Editing a Nanobody Against a DUF2188 Domain-Containing Protein

The target was a bacterial DUF2188 domain-containing protein, and the binder was a nanobody, a single antibody domain that reaches its target mainly through its CDR loops. Binding was judged entirely by computation: the structures and the outcomes below are a model's output, and nothing was measured at the bench. Residue numbers simply count along each chain as shown and do not follow an antibody numbering scheme.

Target sequence: MTQRYYTLAVREDGVWAPQYGAYSRADVHEEMLDYAERHALKDLRIIVTGDGQAAIDAAIARLNAKRGAK

Starting nanobody sequence: EVQLVESGGGLVQPGGSLRLSCAASGSTISLYAVAWYRQAPGKGRELVAGISTGGRIRYADSVKGRFTISRDNAKNTLYLQMNSLRPEDTAVYYCAFSSRGYLLEGLFDYWGQGTLVTVSS

The predicted pose of the binder on its target:
């Protein structure tokens, strides 16, 4: 059974990349608040996937495909 | 293939210190996100501390201020300095490397065989 997995994605220079992931949404949210001290909220997202690196990779690729670099 | 060998575990009294080492071979430690996990009897593995390839360090709340993760790229070795040890720190400690370069808890690719740390009076 695939568990929900939470990953903080951060956009820098127009490119989304994962920075931290965990099974605890609260832990990922705490990490996002640290990033918000130096990033605009529009450049921070928590993505929800199944618990696999391929699922995370696909979600990040979809983020980068939708808007492209700013 | 990356191989990871932990050392430095043992029996120590509460308040004591230990330094764990993780010697890596088969690849260069700087290419990976690197972390220490621990598993107490009857519990799941939990992240203790990690370093991403970009150098961002994260500690579990339960160890902040007491444990320090570090790496020595020249020696291809990851360290965990454990101070002010408590009985609840008793666990098998594992080093782990992730090829993705990020701290993705529970999704690391390479694991050592573990070193036992027992904190007991």
């Amino acid at each position: 059974m695939t568990q929900r997995y939470y990953t903080l994605a951060v956009r820098e220079d127009g490119v989304w990349a994962p920075q931290y992931g965990a099974y605890s949404r609260a832990d990922v949210h705490e990490e996002m608040l640290d990033y918000a001290e130096r990033h605009a909220l529009k450049d921070l997202r928590i993505i929800v996937t199944g618990d696999g690196q391929a699922a995370i990779d696909a979600a990040i690729a979809r983020l980068n495909a939708k808007r492209g670099a700013k | 293939e990356v191989q990871l060998v932990e050392s430095g575990g043992g029996l120590v009294q509460p308040g004591g210190s230990l330094r764990l080492s993780c010697a890596a071979s088969g690849s260069t430690i700087s290419l990976y996100a690197v972390a220490w996990y621990r598993q107490a009897p009857g519990k799941g593995r939990e992240l203790v501390a990690g370093i991403s390839t970009g150098g961002r360090i994260r500690y579990a709340d339960s160890v902040k201020g007491r444990f320090t993760i570090s790496r020595d790229n020249a020696k291809n070795t990851l360290y965990l300095q454990m101070n002010s040890l408590r009985p609840e720190d008793t666990a098998v400690y594992y080093c782990a490397f992730s090829s993705r370069g990020y701290l993705l808890e529970g999704l690391f690719d390479y694991w050592g065989q573990g070193t036992l740390v027992t904190v007991s009076s």

In the starting model, two binder loops did most of the work. From CDR2, Arg56 formed a salt bridge with target Glu31 and also met Tyr35, while Arg58 paired with Glu31 and reached Tyr20. From CDR3, Arg100 engaged target Gln53 and Asp57, Tyr102 lay against Pro18 and Gln19, Leu104 met Ile56, and Leu107 rested on Tyr5, Asp51 and Gly52. The backbones of Leu103 and Glu105 hydrogen-bonded with the backbone of target Gly21. Two spots looked less comfortable: binder Asp61 sat near target Glu30, and binder Glu105 near target Asp27, each pairing like charges. Each mutant below was built on the working design, meaning the best version so far, and was compared with it.

1. It would seem that Arg100→Lys/Leu103→Ile leaves predicted affinity for the target higher, so both edits were carried forward. Both positions are in CDR3. Arg100 had hydrogen-bonded to target Gln53 and paired with Asp57; Lys100 gave up the hydrogen bond but kept its contact with Gln53 and its salt bridge. Ile103 kept the backbone link to Gly21 and added side-chain contact with target Tyr20. That extra greasy contact may have helped, but the edits arrived together, so neither can be given the credit.

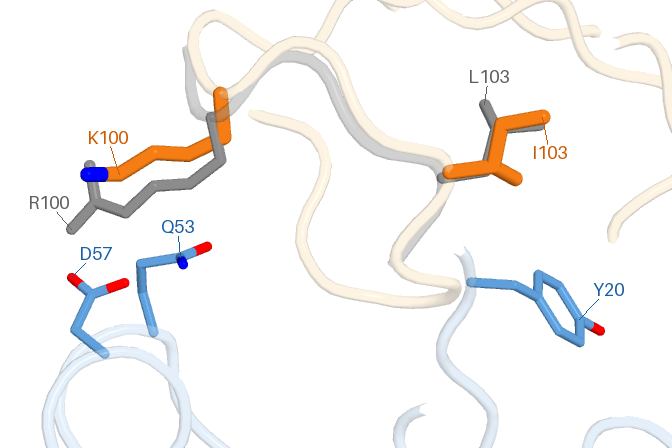
Arg100→Lys and Leu103→Ile, with the old side chains in gray, the new ones in orange, and target residues Tyr20, Gln53 and Asp57 in blue. Only one of the repeated predictions is pictured each time, with dashes for its possible hydrogen bonds; some don't hold up in repeat predictions, and the text doesn't count them.

2. Honestly, the Ile103→Met mutant looks like a large step backward in predicted binding, and Ile103 stayed. In the working design, Ile103 covered target Tyr20 with its side chain while its backbone held Gly21. With methionine the model could not settle on a trustworthy placement, so there were no new contacts to compare. Both side chains are hydrophobic, so greasiness alone was not enough; methionine's longer, unbranched shape may have suited this spot less well.

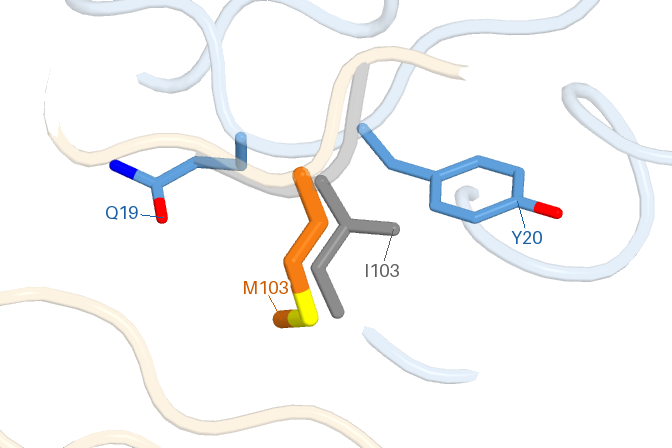
Ile103→Met, shown with target residues Gln19 and Tyr20.

3. Once Asp109→Glu is made, the binder is predicted to grip the target more tightly than the working design does, and the edit was kept. Residue 109 lies late in CDR3 and had no steady contact with the target either before or after. The change lengthened the side chain and preserved its negative charge. Elsewhere, the salt bridge between binder Lys100 and target Asp57 disappeared from the model, which would not be expected to help. The contacts therefore leave the gain unexplained.

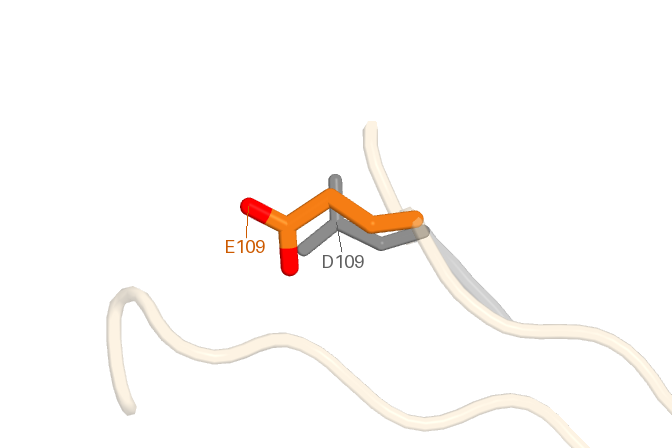
Asp109→Glu, with no target residue close enough to be drawn.

4. It would seem that Tyr102→Asn leaves predicted affinity for the target far lower, so the tyrosine was retained. Tyr102, in CDR3, had spread across target Ala17, Pro18 and Gln19. The asparagine version gave no dependable pose, so its own contacts are unknown. Asparagine is small and polar and has no ring, so it probably could not replace the broad surface that tyrosine offered to this stretch.

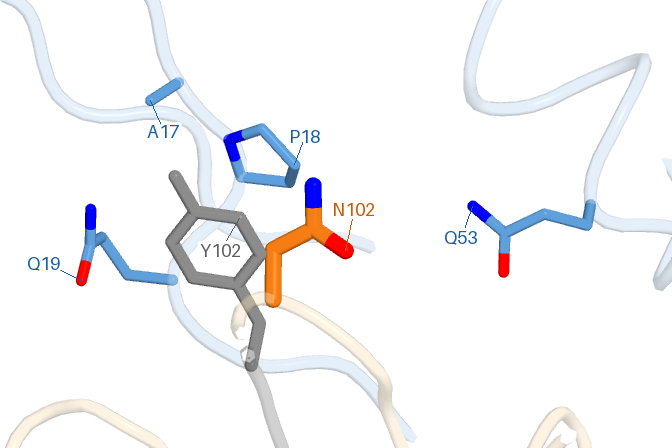
Tyr102→Asn, shown with target residues Ala17, Pro18, Gln19 and Gln53.

5. Honestly, the Ile103→Thr mutant looks like a major step backward in the predictions, and the working design was unchanged. Ile103 again started out against target Tyr20, with its backbone bonded to Gly21, and the model again lost confidence in the complex after the swap. Threonine is branched like isoleucine but smaller and more polar. The likely cost was hydrophobic cover over Tyr20, which suggests that branching alone does not satisfy this position.

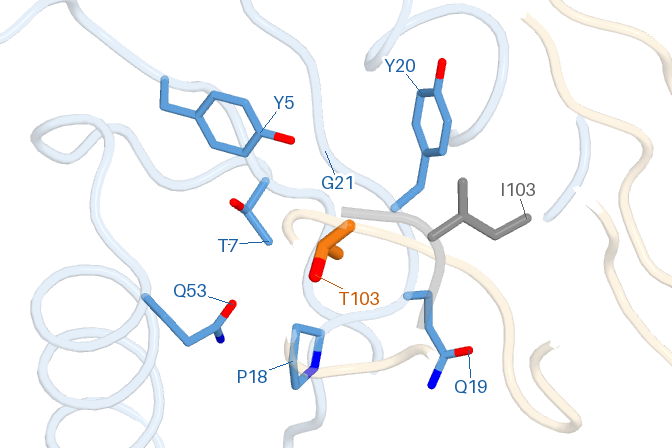
Ile103→Thr, shown with target residues Tyr5, Thr7, Pro18, Gln19, Tyr20, Gly21 and Gln53.

6. Once Tyr102→Lys/Leu104→Tyr is made, the binder is predicted to grip the target far more loosely than the working design does, and neither edit was kept. Before the change, Tyr102 covered target Ala17, Pro18 and Gln19, and Leu104 touched Tyr20. Afterward, neither new side chain could be placed reliably. Exchanging an aromatic ring for a flexible, charged chain at 102 may have hurt, but the larger residue at 104 changed at the same time, and this mutant cannot separate the two.

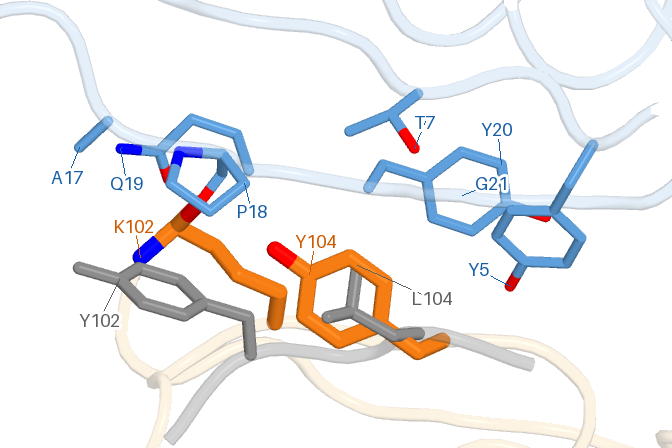
Tyr102→Lys and Leu104→Tyr, shown with target residues Tyr5, Thr7, Ala17, Pro18, Gln19, Tyr20 and Gly21.

7. It would seem that Ile103→Tyr leaves predicted affinity for the target far lower, and isoleucine held its place. This edit put a large aromatic side chain where Ile103 had met target Tyr20 beside the backbone link to Gly21. The model offered no firm arrangement for the result. A ring might have been expected to suit a neighboring tyrosine, yet the likeliest problem was size, with too much bulk for a spot that a compact side chain had filled.

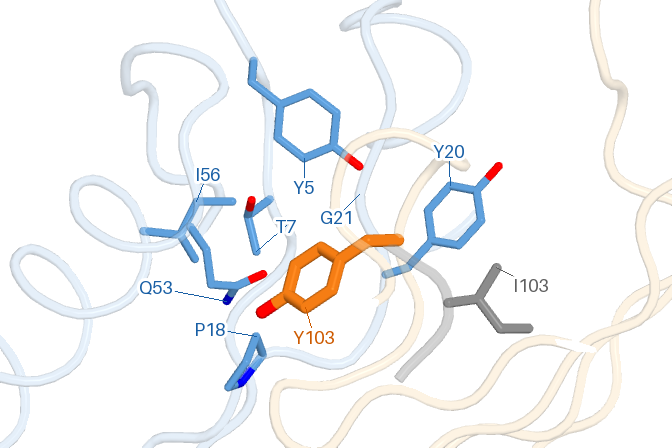
Ile103→Tyr, shown with target residues Tyr5, Thr7, Pro18, Tyr20, Gly21, Gln53 and Ile56.

8. Honestly, the Arg58→Leu/Tyr102→Leu mutant looks like a severe step backward in predicted binding, so both original residues stayed. Arg58, in CDR2, had paired with target Glu31 and both hydrogen-bonded to and packed against Tyr20, while Tyr102 covered Ala17, Pro18 and Gln19. The mutant's pose was too uncertain to read. Leucine can replace neither arginine's charge nor tyrosine's ring, so either loss could have contributed, and the pair does not show which mattered more.

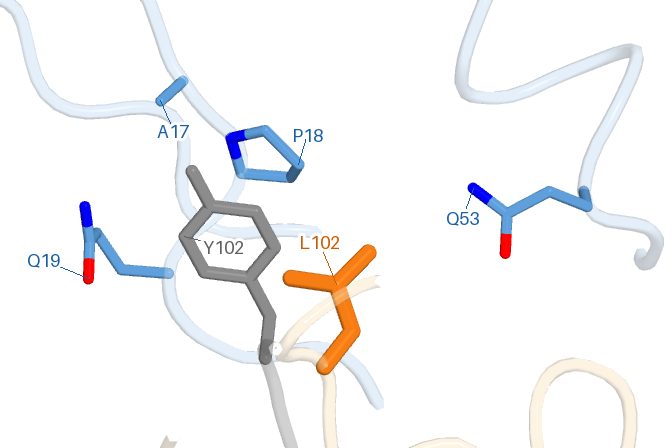
Tyr102→Leu from the paired mutant, laid onto the earlier design's pose, with target residues Ala17, Pro18, Gln19 and Gln53.

9. Once Lys100→Gln is made, the binder is predicted to grip the target about as tightly as the working design does, and Lys100 was kept. At this stage Lys100 touched target Gln53 but no longer showed a salt bridge with Asp57. Gln100 kept the contact with Gln53. With no charge pairing in the model to lose, giving up the positive charge probably cost little.

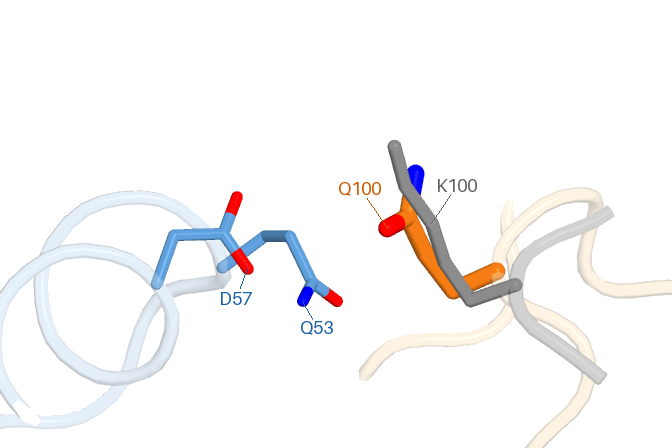
Lys100→Gln, shown with target residues Gln53 and Asp57.

10. It would seem that Ile103→Leu/Glu105→Val leaves predicted affinity for the target far lower, and neither edit was adopted. Ile103 had its usual contacts with target Tyr20 and Gly21. Glu105 bonded through its backbone to Tyr5 and Gly21, and its side chain lay against Ala22. The new complex had no pose worth trusting. Leucine had already occupied 103 in the starting design, so removing the charge at 105 is a plausible culprit, though the paired edits cannot prove it.

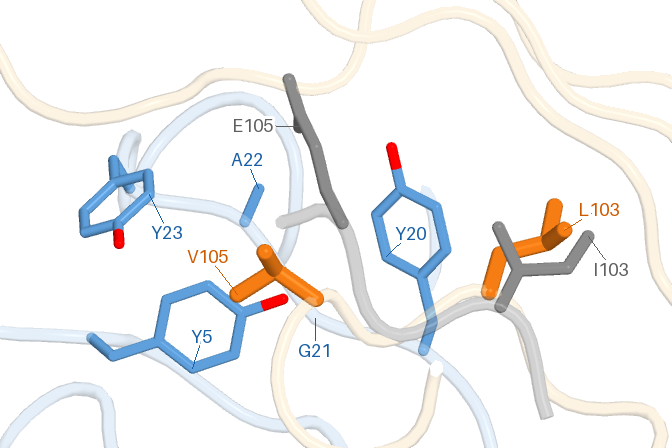
Ile103→Leu and Glu105→Val, shown with target residues Tyr5, Tyr20, Gly21, Ala22 and Tyr23.

11. Honestly, the Leu107→Gln mutant looks like an improvement in predicted binding, and Gln107 joined the working design. Leu107, near the end of CDR3, had rested on target Tyr5 and Gly52. Gln107 kept both contacts, added Ile56, and formed hydrogen bonds to Tyr23, Asp51 and the backbone of Gln53. The salt bridge between Lys100 and Asp57 also returned. The likely reason for the gain is that glutamine's polar end could bond with surroundings that leucine could only touch.

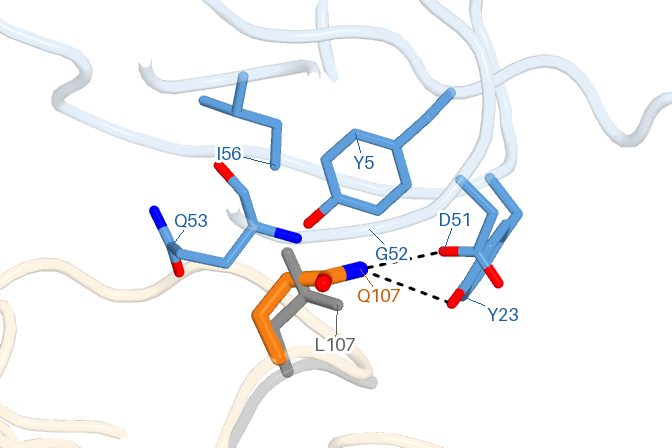
Leu107→Gln, shown with target residues Tyr5, Tyr23, Asp51, Gly52, Gln53 and Ile56.

12. Once Leu104→Gln/Glu105→Gln is made, the binder is predicted to grip the target far more loosely than the working design does, so both edits were dropped. Here the mutant's contacts could be read. Leu104 had packed against target Pro18, Tyr20 and Ile56; Gln104 instead hydrogen-bonded to Gln53. Gln105 kept the backbone bonds to Tyr5 and Gly21, and its side chain picked up Tyr20 and Asp27. Gln107 lost its side-chain bond to Asp51 but gained one to that residue's backbone. Losing the greasy packing at 104 may have hurt, but the contacts as a whole do not account for so large a fall, and the edits were not tested apart.

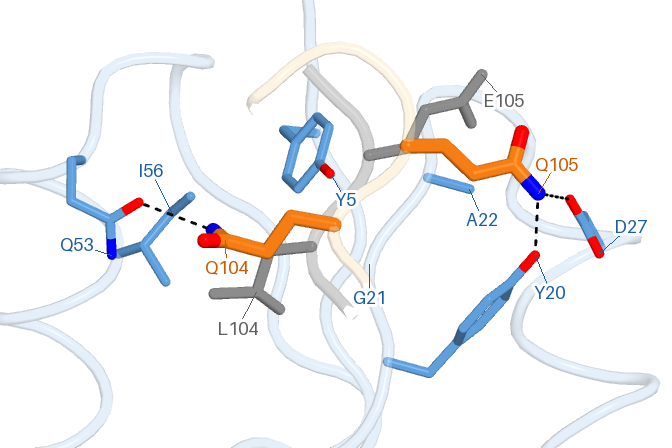
Leu104→Gln and Glu105→Gln, shown with target residues Tyr5, Tyr20, Gly21, Ala22, Asp27, Gln53 and Ile56.

13. It would seem that Arg58→Glu leaves predicted affinity for the target far lower, and the arginine stayed. This time residue 58 changed alone. Arg58 had formed a salt bridge with target Glu31 and met Tyr20 through both a hydrogen bond and packing. No reliable pose emerged for Glu58. The edit replaced a positive charge with a negative one on an acidic patch of the target, so repulsion in place of attraction is the natural inference.

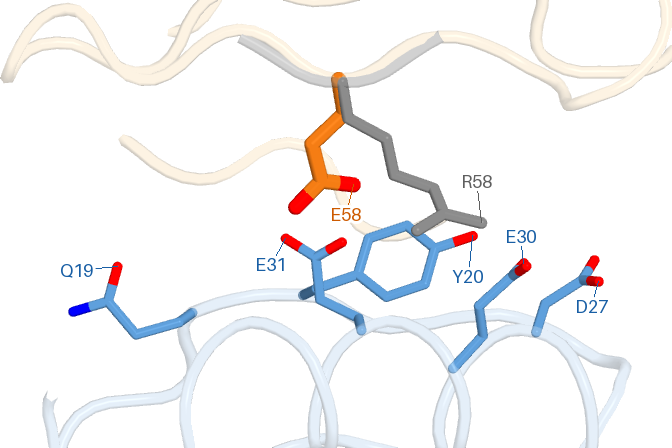
Arg58→Glu, laid onto the earlier design's pose, with target residues Gln19, Tyr20, Asp27, Glu30 and Glu31.

14. Honestly, the Ile103→Tyr mutant looks like a drastic step backward in predicted binding, and Ile103 was retained. The same edit had been tried earlier, but this time Gln107 was in place. Ile103 still contacted target Tyr20 and held Gly21 through its backbone, and the tyrosine version again lacked a convincing pose. The improved neighbor did not rescue the substitution, which fits the idea that the side chain was simply too large here.

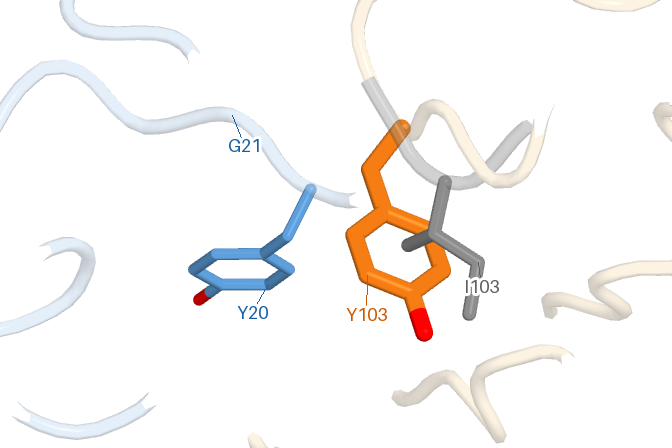
Ile103→Tyr in the design carrying Gln107, shown with target residues Tyr20 and Gly21.

15. Once Gln107→Tyr is made, the binder is predicted to grip the target far more loosely than the working design does, so Gln107 remained. Tyr107 still touched target Tyr5, Gly52 and Ile56 and still hydrogen-bonded to Asp51. It lost the bond to Tyr23, and its bond to the target backbone moved from Gln53 to Gly52. Those shifts look modest beside the size of the predicted loss. Tyrosine's extra bulk may have strained the fit, but the contacts do not show this directly.

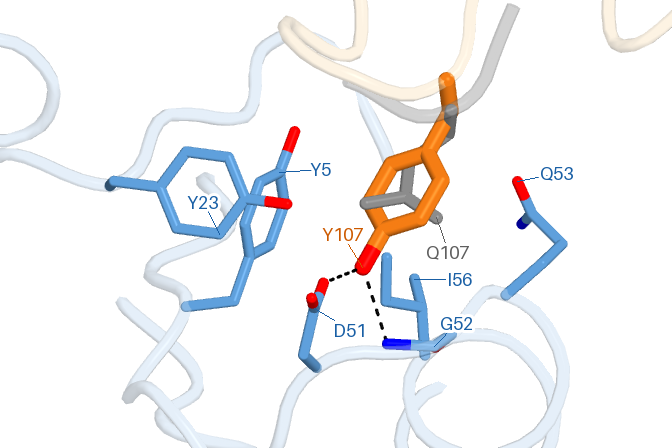
Gln107→Tyr, shown with target residues Tyr5, Tyr23, Asp51, Gly52, Gln53 and Ile56.

16. It would seem that Tyr102→Phe leaves predicted affinity for the target where it was, and Tyr102 was kept. Phe102 covered the same target residues, Ala17, Pro18 and Gln19. The two side chains differ only by tyrosine's hydroxyl group, which had made no hydrogen bond to the target in the model. The ring therefore seems to be what matters here, and the hydroxyl dispensable.

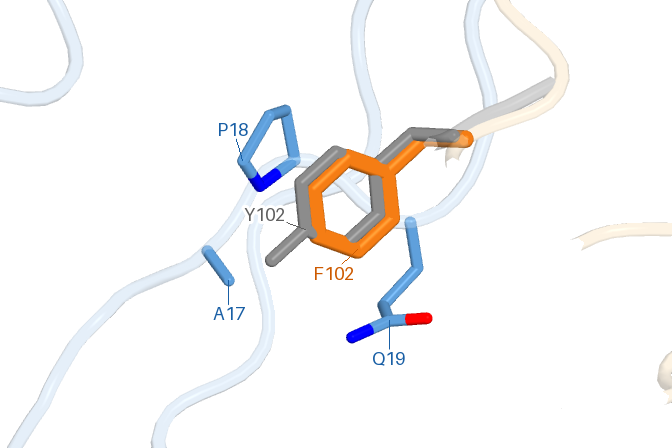
Tyr102→Phe, shown with target residues Ala17, Pro18 and Gln19.

The best design overall was the one carrying Lys100, Ile103, Gln107 and Glu109, and it was predicted to bind far better than the starting nanobody.

Final nanobody sequence: EVQLVESGGGLVQPGGSLRLSCAASGSTISLYAVAWYRQAPGKGRELVAGISTGGRIRYADSVKGRFTISRDNAKNTLYLQMNSLRPEDTAVYYCAFSSKGYILEGQFEYWGQGTLVTVSS

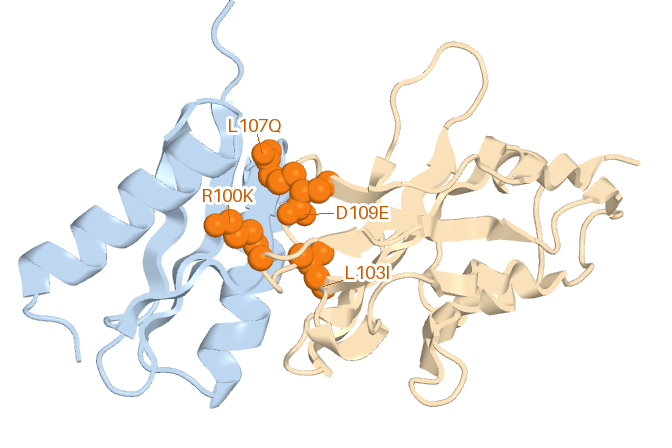
The whole final complex, with the target in pale blue, the binder in pale orange, and the side chains that differ from the start as orange spheres.

What does this target want from a binder? The predictions favor a positive charge at binder position 58, facing target Glu31 and Tyr20. Glutamate there, tested alone, was predicted to be far worse, and leucine also failed, though alongside another edit. Arg56, which pairs with the same glutamate, was never varied, so its importance is only suggested by its contacts.

In CDR3, position 102 calls for a flat aromatic side chain over target Ala17, Pro18 and Gln19. Tyrosine and phenylalanine were predicted to serve equally well, while asparagine alone was far worse; lysine and leucine fared badly too, but only in paired mutants. Position 103 favors a compact, branched, hydrophobic residue against Tyr20. Isoleucine is the best supported choice, and methionine, threonine and tyrosine are best avoided. Leucine worked in the starting design, and its later failure came with a change at 105.

Position 107 favors glutamine, which is polar enough to bond around Tyr23, Asp51 and Gln53 and still able to touch Tyr5, Gly52 and Ile56. Tyrosine is a poor substitute there. Position 100 appears more forgiving, since lysine and glutamine came out about level. Keeping leucine at 104 and glutamate at 105 is the cautious choice, because every mutant that changed them was predicted to be far worse, but neither was ever tested alone. Finally, glutamate at 109 was predicted to help without touching the target, a reminder that contacts do not explain everything.